The starting design was a 69-residue minibinder of three helices, modelled against a bacterial tRNA-specific adenosine deaminase. All structures and binding effects described here were computed, and none was measured.

Target sequence: MIDKNSVSKEHSYYMKAALRMAKIASKKDEVPVGAVIVNKDGIIVAKACNSVNRKKCQTQHAEIKAIKKACKKLGDWRLDGYWIYVTLEPCVMCYGLIKLCRLSGLVYGAESSIFGYRLDNVANIGVYKNDTDNCLEVVGGVLKDEAVNLLSSFFKNKRKKGECRKKQFIKIDGRDGKN

Starting binder sequence: NEEEEVYQALQEMLRFYQENHDKEPTEETQEEMEELFEKFERLLKETKDSNIDKKSLMMLADMILYYLQ

Computed backbone of the complex, before any changes:
């Protein structure tokens, strides 16, 4: 029986690395999400940040990019014993990829608005005959405040830039659309 | 209770996003989302429930607005 405490890592240490990647995304005017992947020896083997807007592709999420890098470095699509750290709770697509690649752990910072129901739907859908959720350990809220602050600052800045343009209209009974 | 009203308002925003993200935007769509956001923001500001993580919920509402564009 392997002692899980000797393999256990300070989640905050790895989440700080993911947050540094999220800040890089923010500097590039991308939603500030970062991810790192840690191998069985506790070594960070992949780092990535979100680039969906610059690359114009939903497969450019930090999680997907980090997994792609880790698989390339390993020479295998199977990431058993590896852990992924991501600054924002993964979406349905990324969670599915995490499961498909057999990652042993998922650690995230900030929670997502679609957190509950869509994650539950993906967790309940058995794509493979190996349907034990015990194969993936999930830990949320690691450095949550720091992750939330980074995201909030980014989104708040975007909202301010757009807010001034939306006040131009003719006010008639509160309805502009007729069919 | 206040907490449930806040979460329900956020869920209304999310549902509206889910129903409209794959459609051509209209002035009506923009106005409806703005009304939903203003309702959510007001309810969040007025709540005195210390169990509500206002920063996280506000972040989520801003995210929905960002992705509807």
């Amino acid at each position: 029986m392997i002692d899980k405490n000797s393999v256990s890592k300070e989640h905050s240490y790895y989440m700080k690395a993911a947050l540094r990647m999220a800040k890089i995304a923010s500097k590039k005017d991308e939603v500030p999400v970062g991810a790192v992947i840690v191998n069985k020896d506790g070594i960070i083997v992949a780092k990535a940040c979100n680039s969906v807007n610059r690359k114009k592709c939903q497969t450019q999420h930090a999680e997907i990019k980090a997994i792609k890098k880790a698989c390339k470095k390993l020479g295998d699509w199977r990431l058993d014993g590896y852990w992924i750290y991501v600054t924002l709770e993964p979406c349905v697509m990324c969670y599915g990829l995490i499961k498909l690649c057999r990652l042993s752990g998922l650690v995230y910072g900030a929670e997502s608005s679609i957190f509950g129901y869509r994650l539950d739907n993906v967790a309940n859908i058995g794509v493979y005959k190996n349907d034990t959720d015990n194969c993936l350990e999930v830990v949320g809220g690691v450095l949550k405040d720091e992750a939330v602050n980074l995201l909030s600052s980014f989104f708040k800045n975007k909202r301010k830039k757009g807010e001034c343009r939306k006040k131009q209209f003719i006010k008639i009974d509160g309805r502009d659309g007729k069919n | 209770n206040e907490e449930e009203e806040v979460y329900q308002a956020l869920q209304e925003m999310l549902r509206f996003y889910q129903e409209n993200h794959d459609k051509e935007p209209t002035e009506e769509t923009q106005e409806e989302m703005e009304e939903l956001f203003e309702k959510f923001e007001r309810l969040l500001k007025e709540t005195k429930d210390s169990n509500i993580d206002k920063k996280s919920l506000m972040m989520l509402a801003d995210m929905i607005l960002y992705y509807l564009q």

The binder's third helix supplied most of the interface. Met59, Asp62, Met63 and Tyr66 surrounded target Phe155, Leu60 rested on Ser112 in a target loop, and Leu14, from the first helix, met Ile114 in the same loop. Target Arg159 lay against binder Phe37 and Leu65 and formed a salt bridge with Asp62, while binder Asp53 paired with target Lys144. Each round mutated the incumbent, the best binder up to that point.

Round 1 introduced Glu34Lys/Met63Phe. Glu34, on the second helix, had grazed target Lys166, and Met63 had packed against target Phe155. Predicted affinity turned out lower, and the starting design was kept. No reliable pose emerged. A rigid ring may have fitted poorly in place of methionine, or the lysine may have been repelled by this basic part of the target.

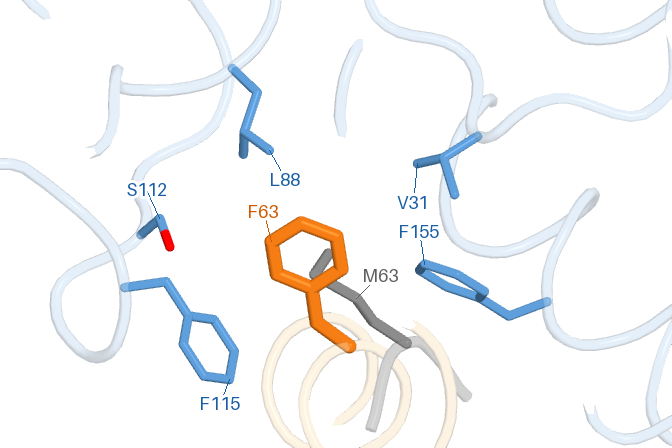
Met63Phe near target Val31, Leu88, Ser112, Phe115 and Phe155, with the old side chain in gray, the new one in orange and target residues in blue. These views use one predicted model apiece and draw its polar contacts as dashes; the discussion ignores those that don't recur across predictions.

Round 2 tested Leu65Phe, at a third-helix position that leaned on target Arg159. Against the incumbent, the computed outcome was a wash, and the mutation was dropped. Phenylalanine kept that contact, and binder Leu10 reached target Ile114. Either hydrophobic side chain apparently served beside the arginine.

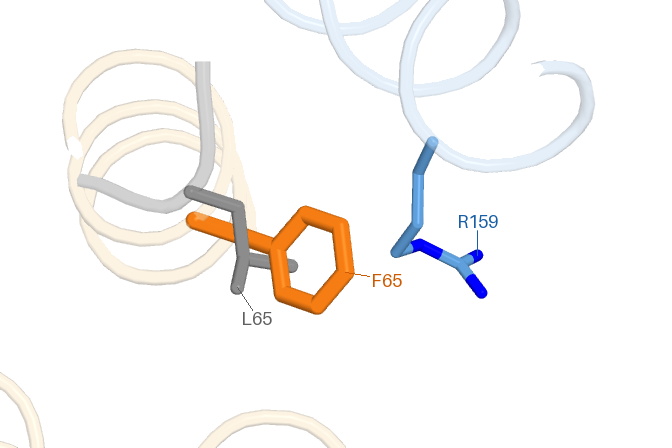
Leu65Phe beside target Arg159.

Round 3 combined Ser56Thr/Leu60Asn. Ser56 had brushed target Lys144 and Val148, and Leu60 had rested on Ser112. The pair was expected to improve binding and became the incumbent. Asn60 hydrogen-bonded to the backbone of target Glu111 and Ser113 and packed against Ser112 and Ser113, while Thr56 remained peripheral. Binder Tyr17 and Met63 gained contact with target Ile114, and Met59 lost target Ala110. An amide can satisfy exposed loop backbone as leucine cannot, a plausible explanation, although neither mutation was tested alone.

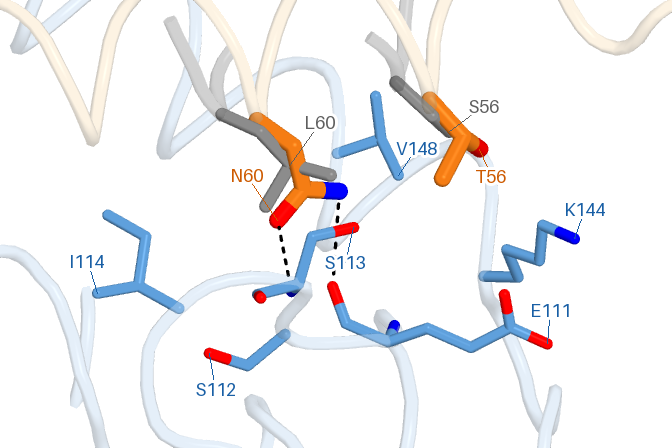
Leu60Asn and Ser56Thr with target Glu111, Ser112, Ser113, Lys144 and Val148.

Round 4 made Met59Leu/Met63Arg. Met59 had covered target Val148, Leu151 and Ser152, and Met63 had spanned Ser112, Ile114 and Phe155. The prediction was a far worse binder, which was discarded. It could not be placed on the target with confidence. Burying a charge among nonpolar groups was probably costly, though the branched leucine may also have fitted badly.

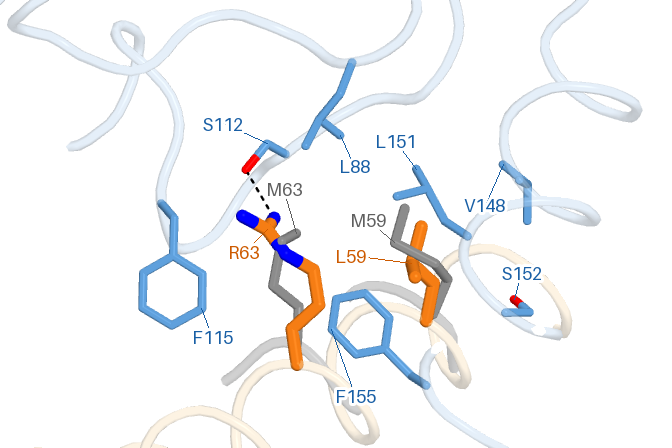
Met59Leu and Met63Arg among target Ser112, Val148, Leu151, Ser152 and Phe155.

Round 5 tried Met63Val/Tyr67Lys, replacing the same methionine and a third-helix tyrosine that lay on target Phe115. Modelled binding deteriorated sharply versus the incumbent, which stayed. Again there was no dependable pose. Valine may have been too short to link target Ile114 and Phe155, and lysine put a charge beside a hydrophobic patch.

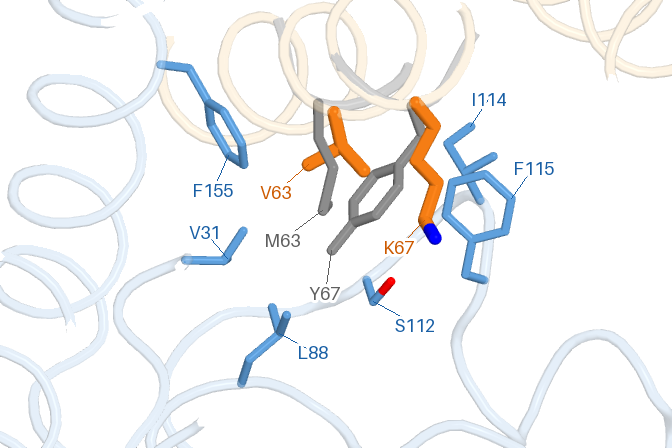
Met63Val and Tyr67Lys near target Ile114, Phe115 and Phe155.

Round 6 introduced Asp53Ile/Tyr67Phe. Asp53, in a binder loop, had formed the salt bridge to target Lys144, and Tyr67 had contacted Phe115. With these mutations the binder was predicted to grip the target worse, and neither was kept. Phe67 preserved its packing, but Ile53 found no stable partner and Asn60 lost its hydrogen bond to target Glu111. The missing polar links probably outweighed new contacts from binder Ile52 to target Asp145 and from Met63 to target Phe115.

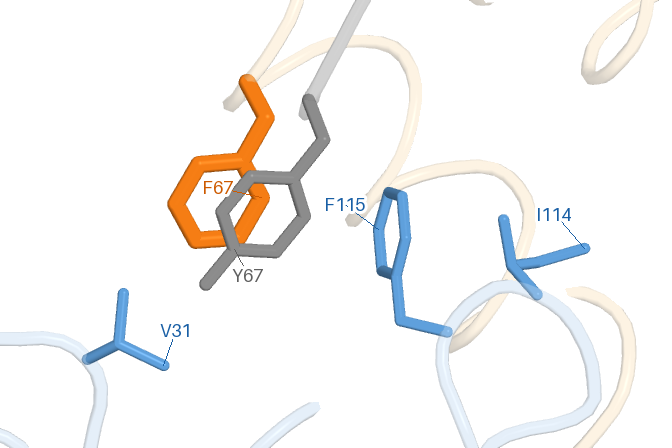
Tyr67Phe with target Val31, Ile114 and Phe115.

Round 7 tested Phe37His/Tyr66His. Phe37, on the second helix, had packed against target Arg159. Tyr66 had nestled among target Val31, Phe154, Phe155 and Lys158 and hydrogen-bonded to target Asn53. Computed affinity was about unchanged, and the incumbent stood. His37 only skimmed Arg159, and His66 retained just Phe155 and Lys158. The contacts did not explain why these losses cost so little, though a flat ring at 66 may have preserved the essential packing.

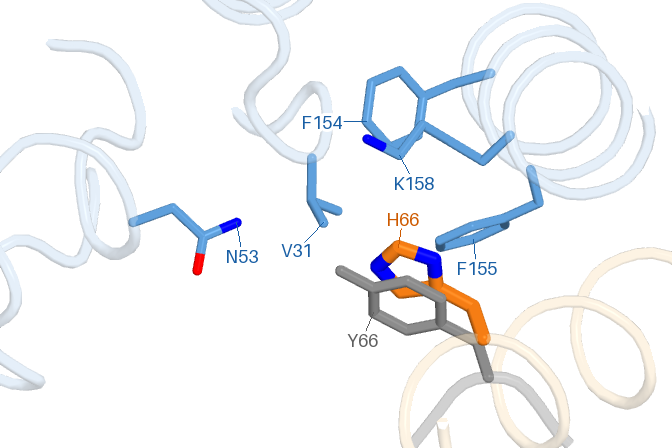
Tyr66His among target Val31, Asn53, Phe154, Phe155 and Lys158.

Round 8 combined Asp62Tyr/Tyr67Met. Asp62 had touched target Phe155 and paired with Arg159, while Tyr67 had rested on Phe115. The predicted outcome was level with the incumbent, and the pair was not adopted. The pose shifted, with Tyr62 lying against target Lys156 and Met67 still on Phe115. Binder Glu34 took over the salt bridge to Arg159, perhaps compensating for the lost aspartate.

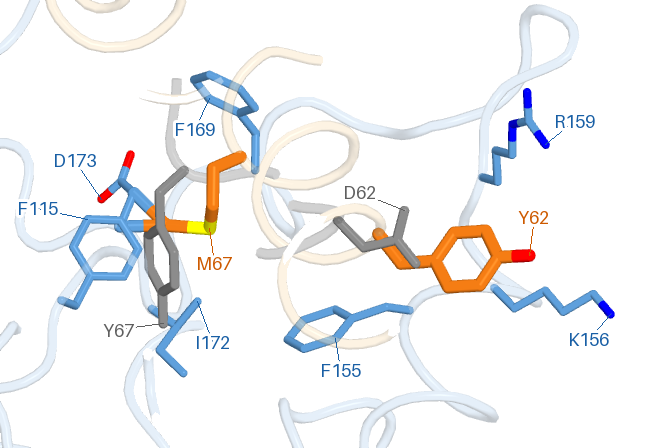
Asp62Tyr and Tyr67Met near target Phe115, Phe155, Lys156 and Arg159.

Round 9 made Lys55Ile/Tyr66Val. Lys55, on the third helix, had only brushed target Val148, Asn149 and Ser152, whereas Tyr66 had filled the site bounded by Val31, Phe154, Phe155 and Lys158. The pair was expected to weaken binding severely and was rejected. No convincing pose remained. A small, branched valine probably could not replace the ring, but a contribution from Ile55 could not be excluded.

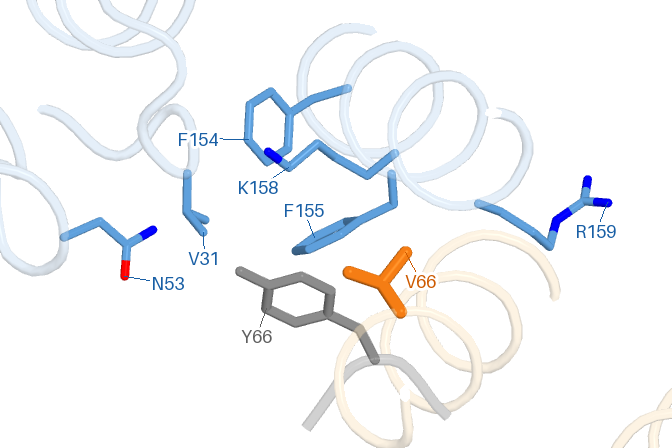
Tyr66Val among target Val31, Phe154, Phe155 and Lys158.

Round 10 tested Tyr66Asp alone, at the position that packed into that site and hydrogen-bonded to target Asn53. The result was a much poorer predicted binder, and the tyrosine stayed. The complex had no reliable pose, this time because of a single mutation. A short carboxylate presumably left the nonpolar surface uncovered and was costly to bury, despite nearby target Lys158.

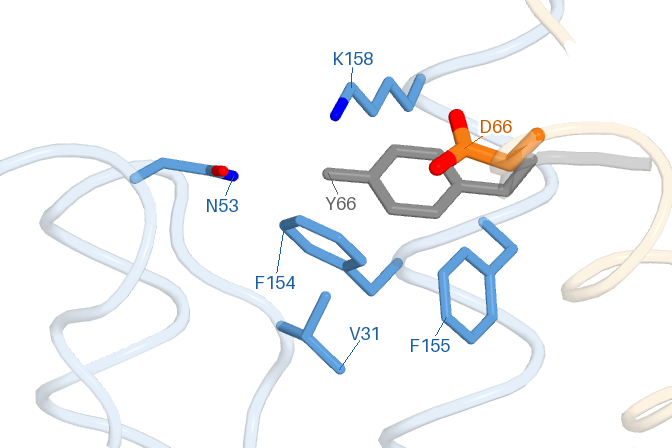
Tyr66Asp with target Val31, Asn53, Phe154, Phe155 and Lys158.

Round 11 introduced Thr56Asp, where the threonine had lightly touched target Glu111, Lys144 and Val148. Computed binding fell relative to the incumbent, and threonine was retained. Asp56 packed against Lys144 but sat close to the like charge of Glu111, and binder Asn60 lost its hydrogen bond to that residue's backbone. Repulsion probably disturbed the fit along the loop.

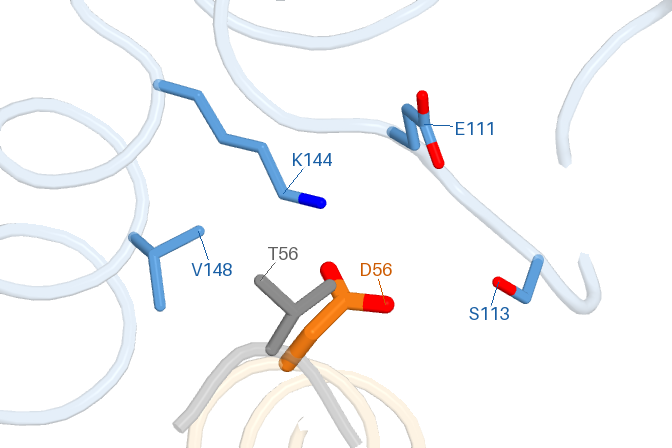
Thr56Asp near target Glu111, Ser113, Lys144 and Val148.

Round 12 tried Tyr66Trp/Tyr67Val, replacing the tyrosines that occupied the site beside target Phe154 and covered Phe115, respectively. This binder was predicted to hold the target less well and was set aside. Trp66 kept all the packing partners but lacked the hydrogen bond to target Asn53, and Val67 scarcely reached Phe115. Binder Tyr17 and Met63 lost target Ile114 and Met59 lost Val148, while Asn60 gained Ile114 and Met63 gained Phe115. Either the bulkier ring or the shorter valine could have unsettled the fit.

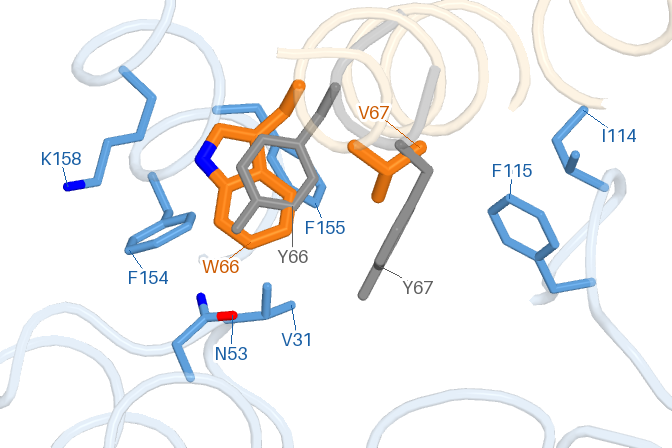
Tyr66Trp and Tyr67Val with target Val31, Asn53, Phe115, Phe154, Phe155 and Lys158.

Round 13 tested Gln30Asn, at a second-helix position that grazed target Lys166. Predicted affinity came out essentially the same, and glutamine was kept. Asn30 made an equally marginal contact, suggesting that amide length mattered little at this edge.

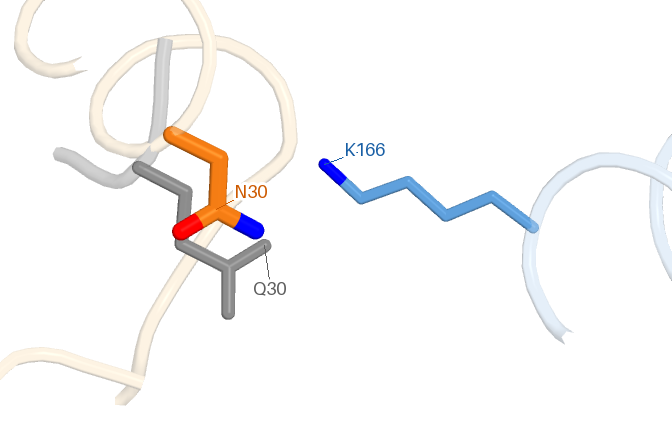
Gln30Asn beside target Lys166.

Round 14 made Asp62Leu, removing the aspartate that touched target Phe155 and formed a salt bridge with Arg159. Compared with the incumbent, the modelled outcome was a gain, and the mutation was carried forward. Leu62 packed against target Ser152, Phe155 and Lys156, and binder Glu34 again paired with Arg159, although Tyr17 lost target Ile114 and Phe115. Leucine probably added nonpolar packing without leaving the arginine unpaired. Tyrosine in round 8 had not kept the Phe155 contact, so shape seemed to matter too.

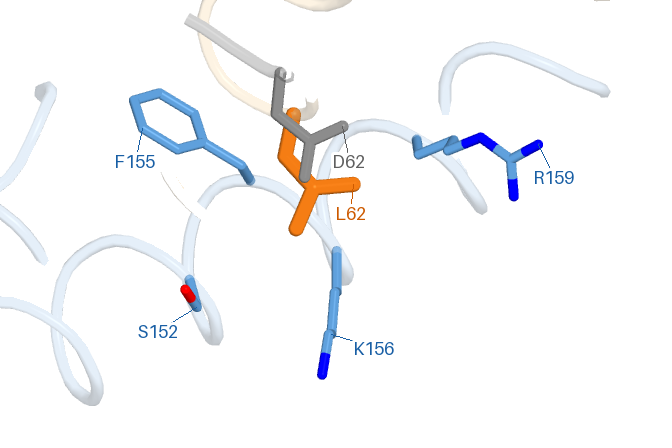
Asp62Leu with target Ser152, Phe155, Lys156 and Arg159.

Round 15 combined Gln18Arg/Phe37Leu. Gln18, on the first helix, had made no persistent target contact, and Phe37 had lain against target Arg159. The pair was expected to strengthen binding and became the incumbent. Arg18 also lacked a steady partner, while Leu37 stayed on Arg159. Binder Glu41 gained a salt bridge to that arginine, Leu65 packed against it, and Tyr17 returned to target Phe115. The smaller leucine may have let Arg159 settle between two glutamates, but an indirect effect of Arg18 remained possible.

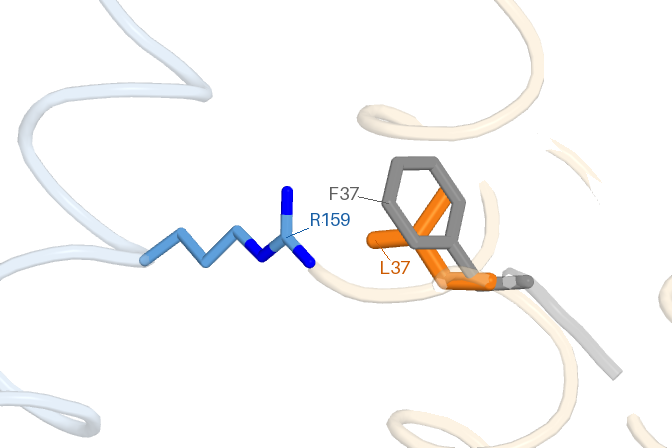
Phe37Leu beside target Arg159.

Round 16 introduced Glu34Asp/Tyr67Leu. Glu34 had been paired with target Arg159, and Tyr67 had covered Phe115. The prediction was a far weaker binder, and both mutations were discarded. Leu67 still packed against Phe115, but Asp34 made no lasting contact. Being one carbon shorter, it probably could not reach the arginine, although the loss of the ring at 67 may have contributed.

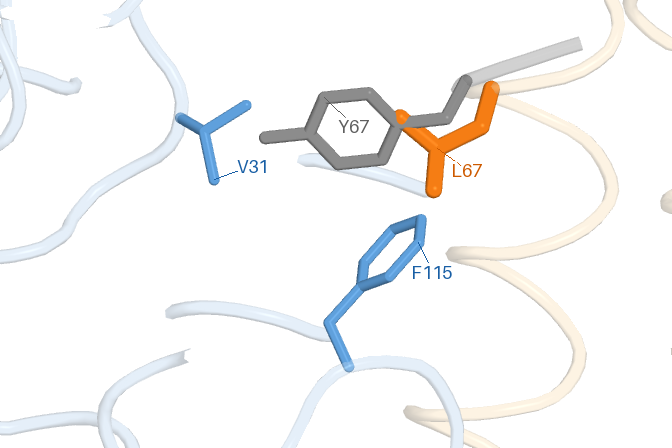
Tyr67Leu near target Val31 and Phe115.

The best design overall was that of round 15, carrying Gln18Arg/Phe37Leu/Ser56Thr/Leu60Asn/Asp62Leu. It was predicted to bind far better than the starting design, with a confidently modelled interface that also included a salt bridge from binder Glu27 to target Arg165.

Final binder sequence: NEEEEVYQALQEMLRFYRENHDKEPTEETQEEMEELLEKFERLLKETKDSNIDKKTLMMNALMILYYLQ

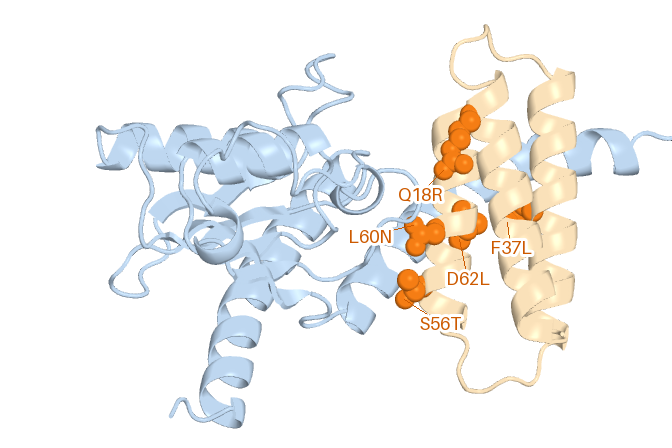
The final complex, with the target in pale blue, the binder in pale orange and side chains that differ from the start as orange spheres.

The predictions favored a hydrophobic third-helix face centred on target Phe155, with Met59, Leu62, Met63 and a ring at 66. Tyrosine there both packed and hydrogen-bonded to target Asn53, while histidine was tolerated in one pair. Along the target loop, they favored Asn60 for backbone hydrogen bonds, a neutral residue at 56, and nonpolar cover for Ile114 and Phe115 from binder Leu14, Tyr17, Ile64 and Tyr67. Around this core, they favored acidic side chains able to reach the target's basic residues: Asp53 for Lys144, and Glu34 and Glu41 for Arg159, flanked by Leu37 and Leu65. They disfavored aspartate at 56 or 66. On the less certain evidence of paired mutations, they also disfavored replacing Met63, putting small side chains at 66 or 67 or a charge at 67, removing Asp53, and shortening or reversing the charge of Glu34.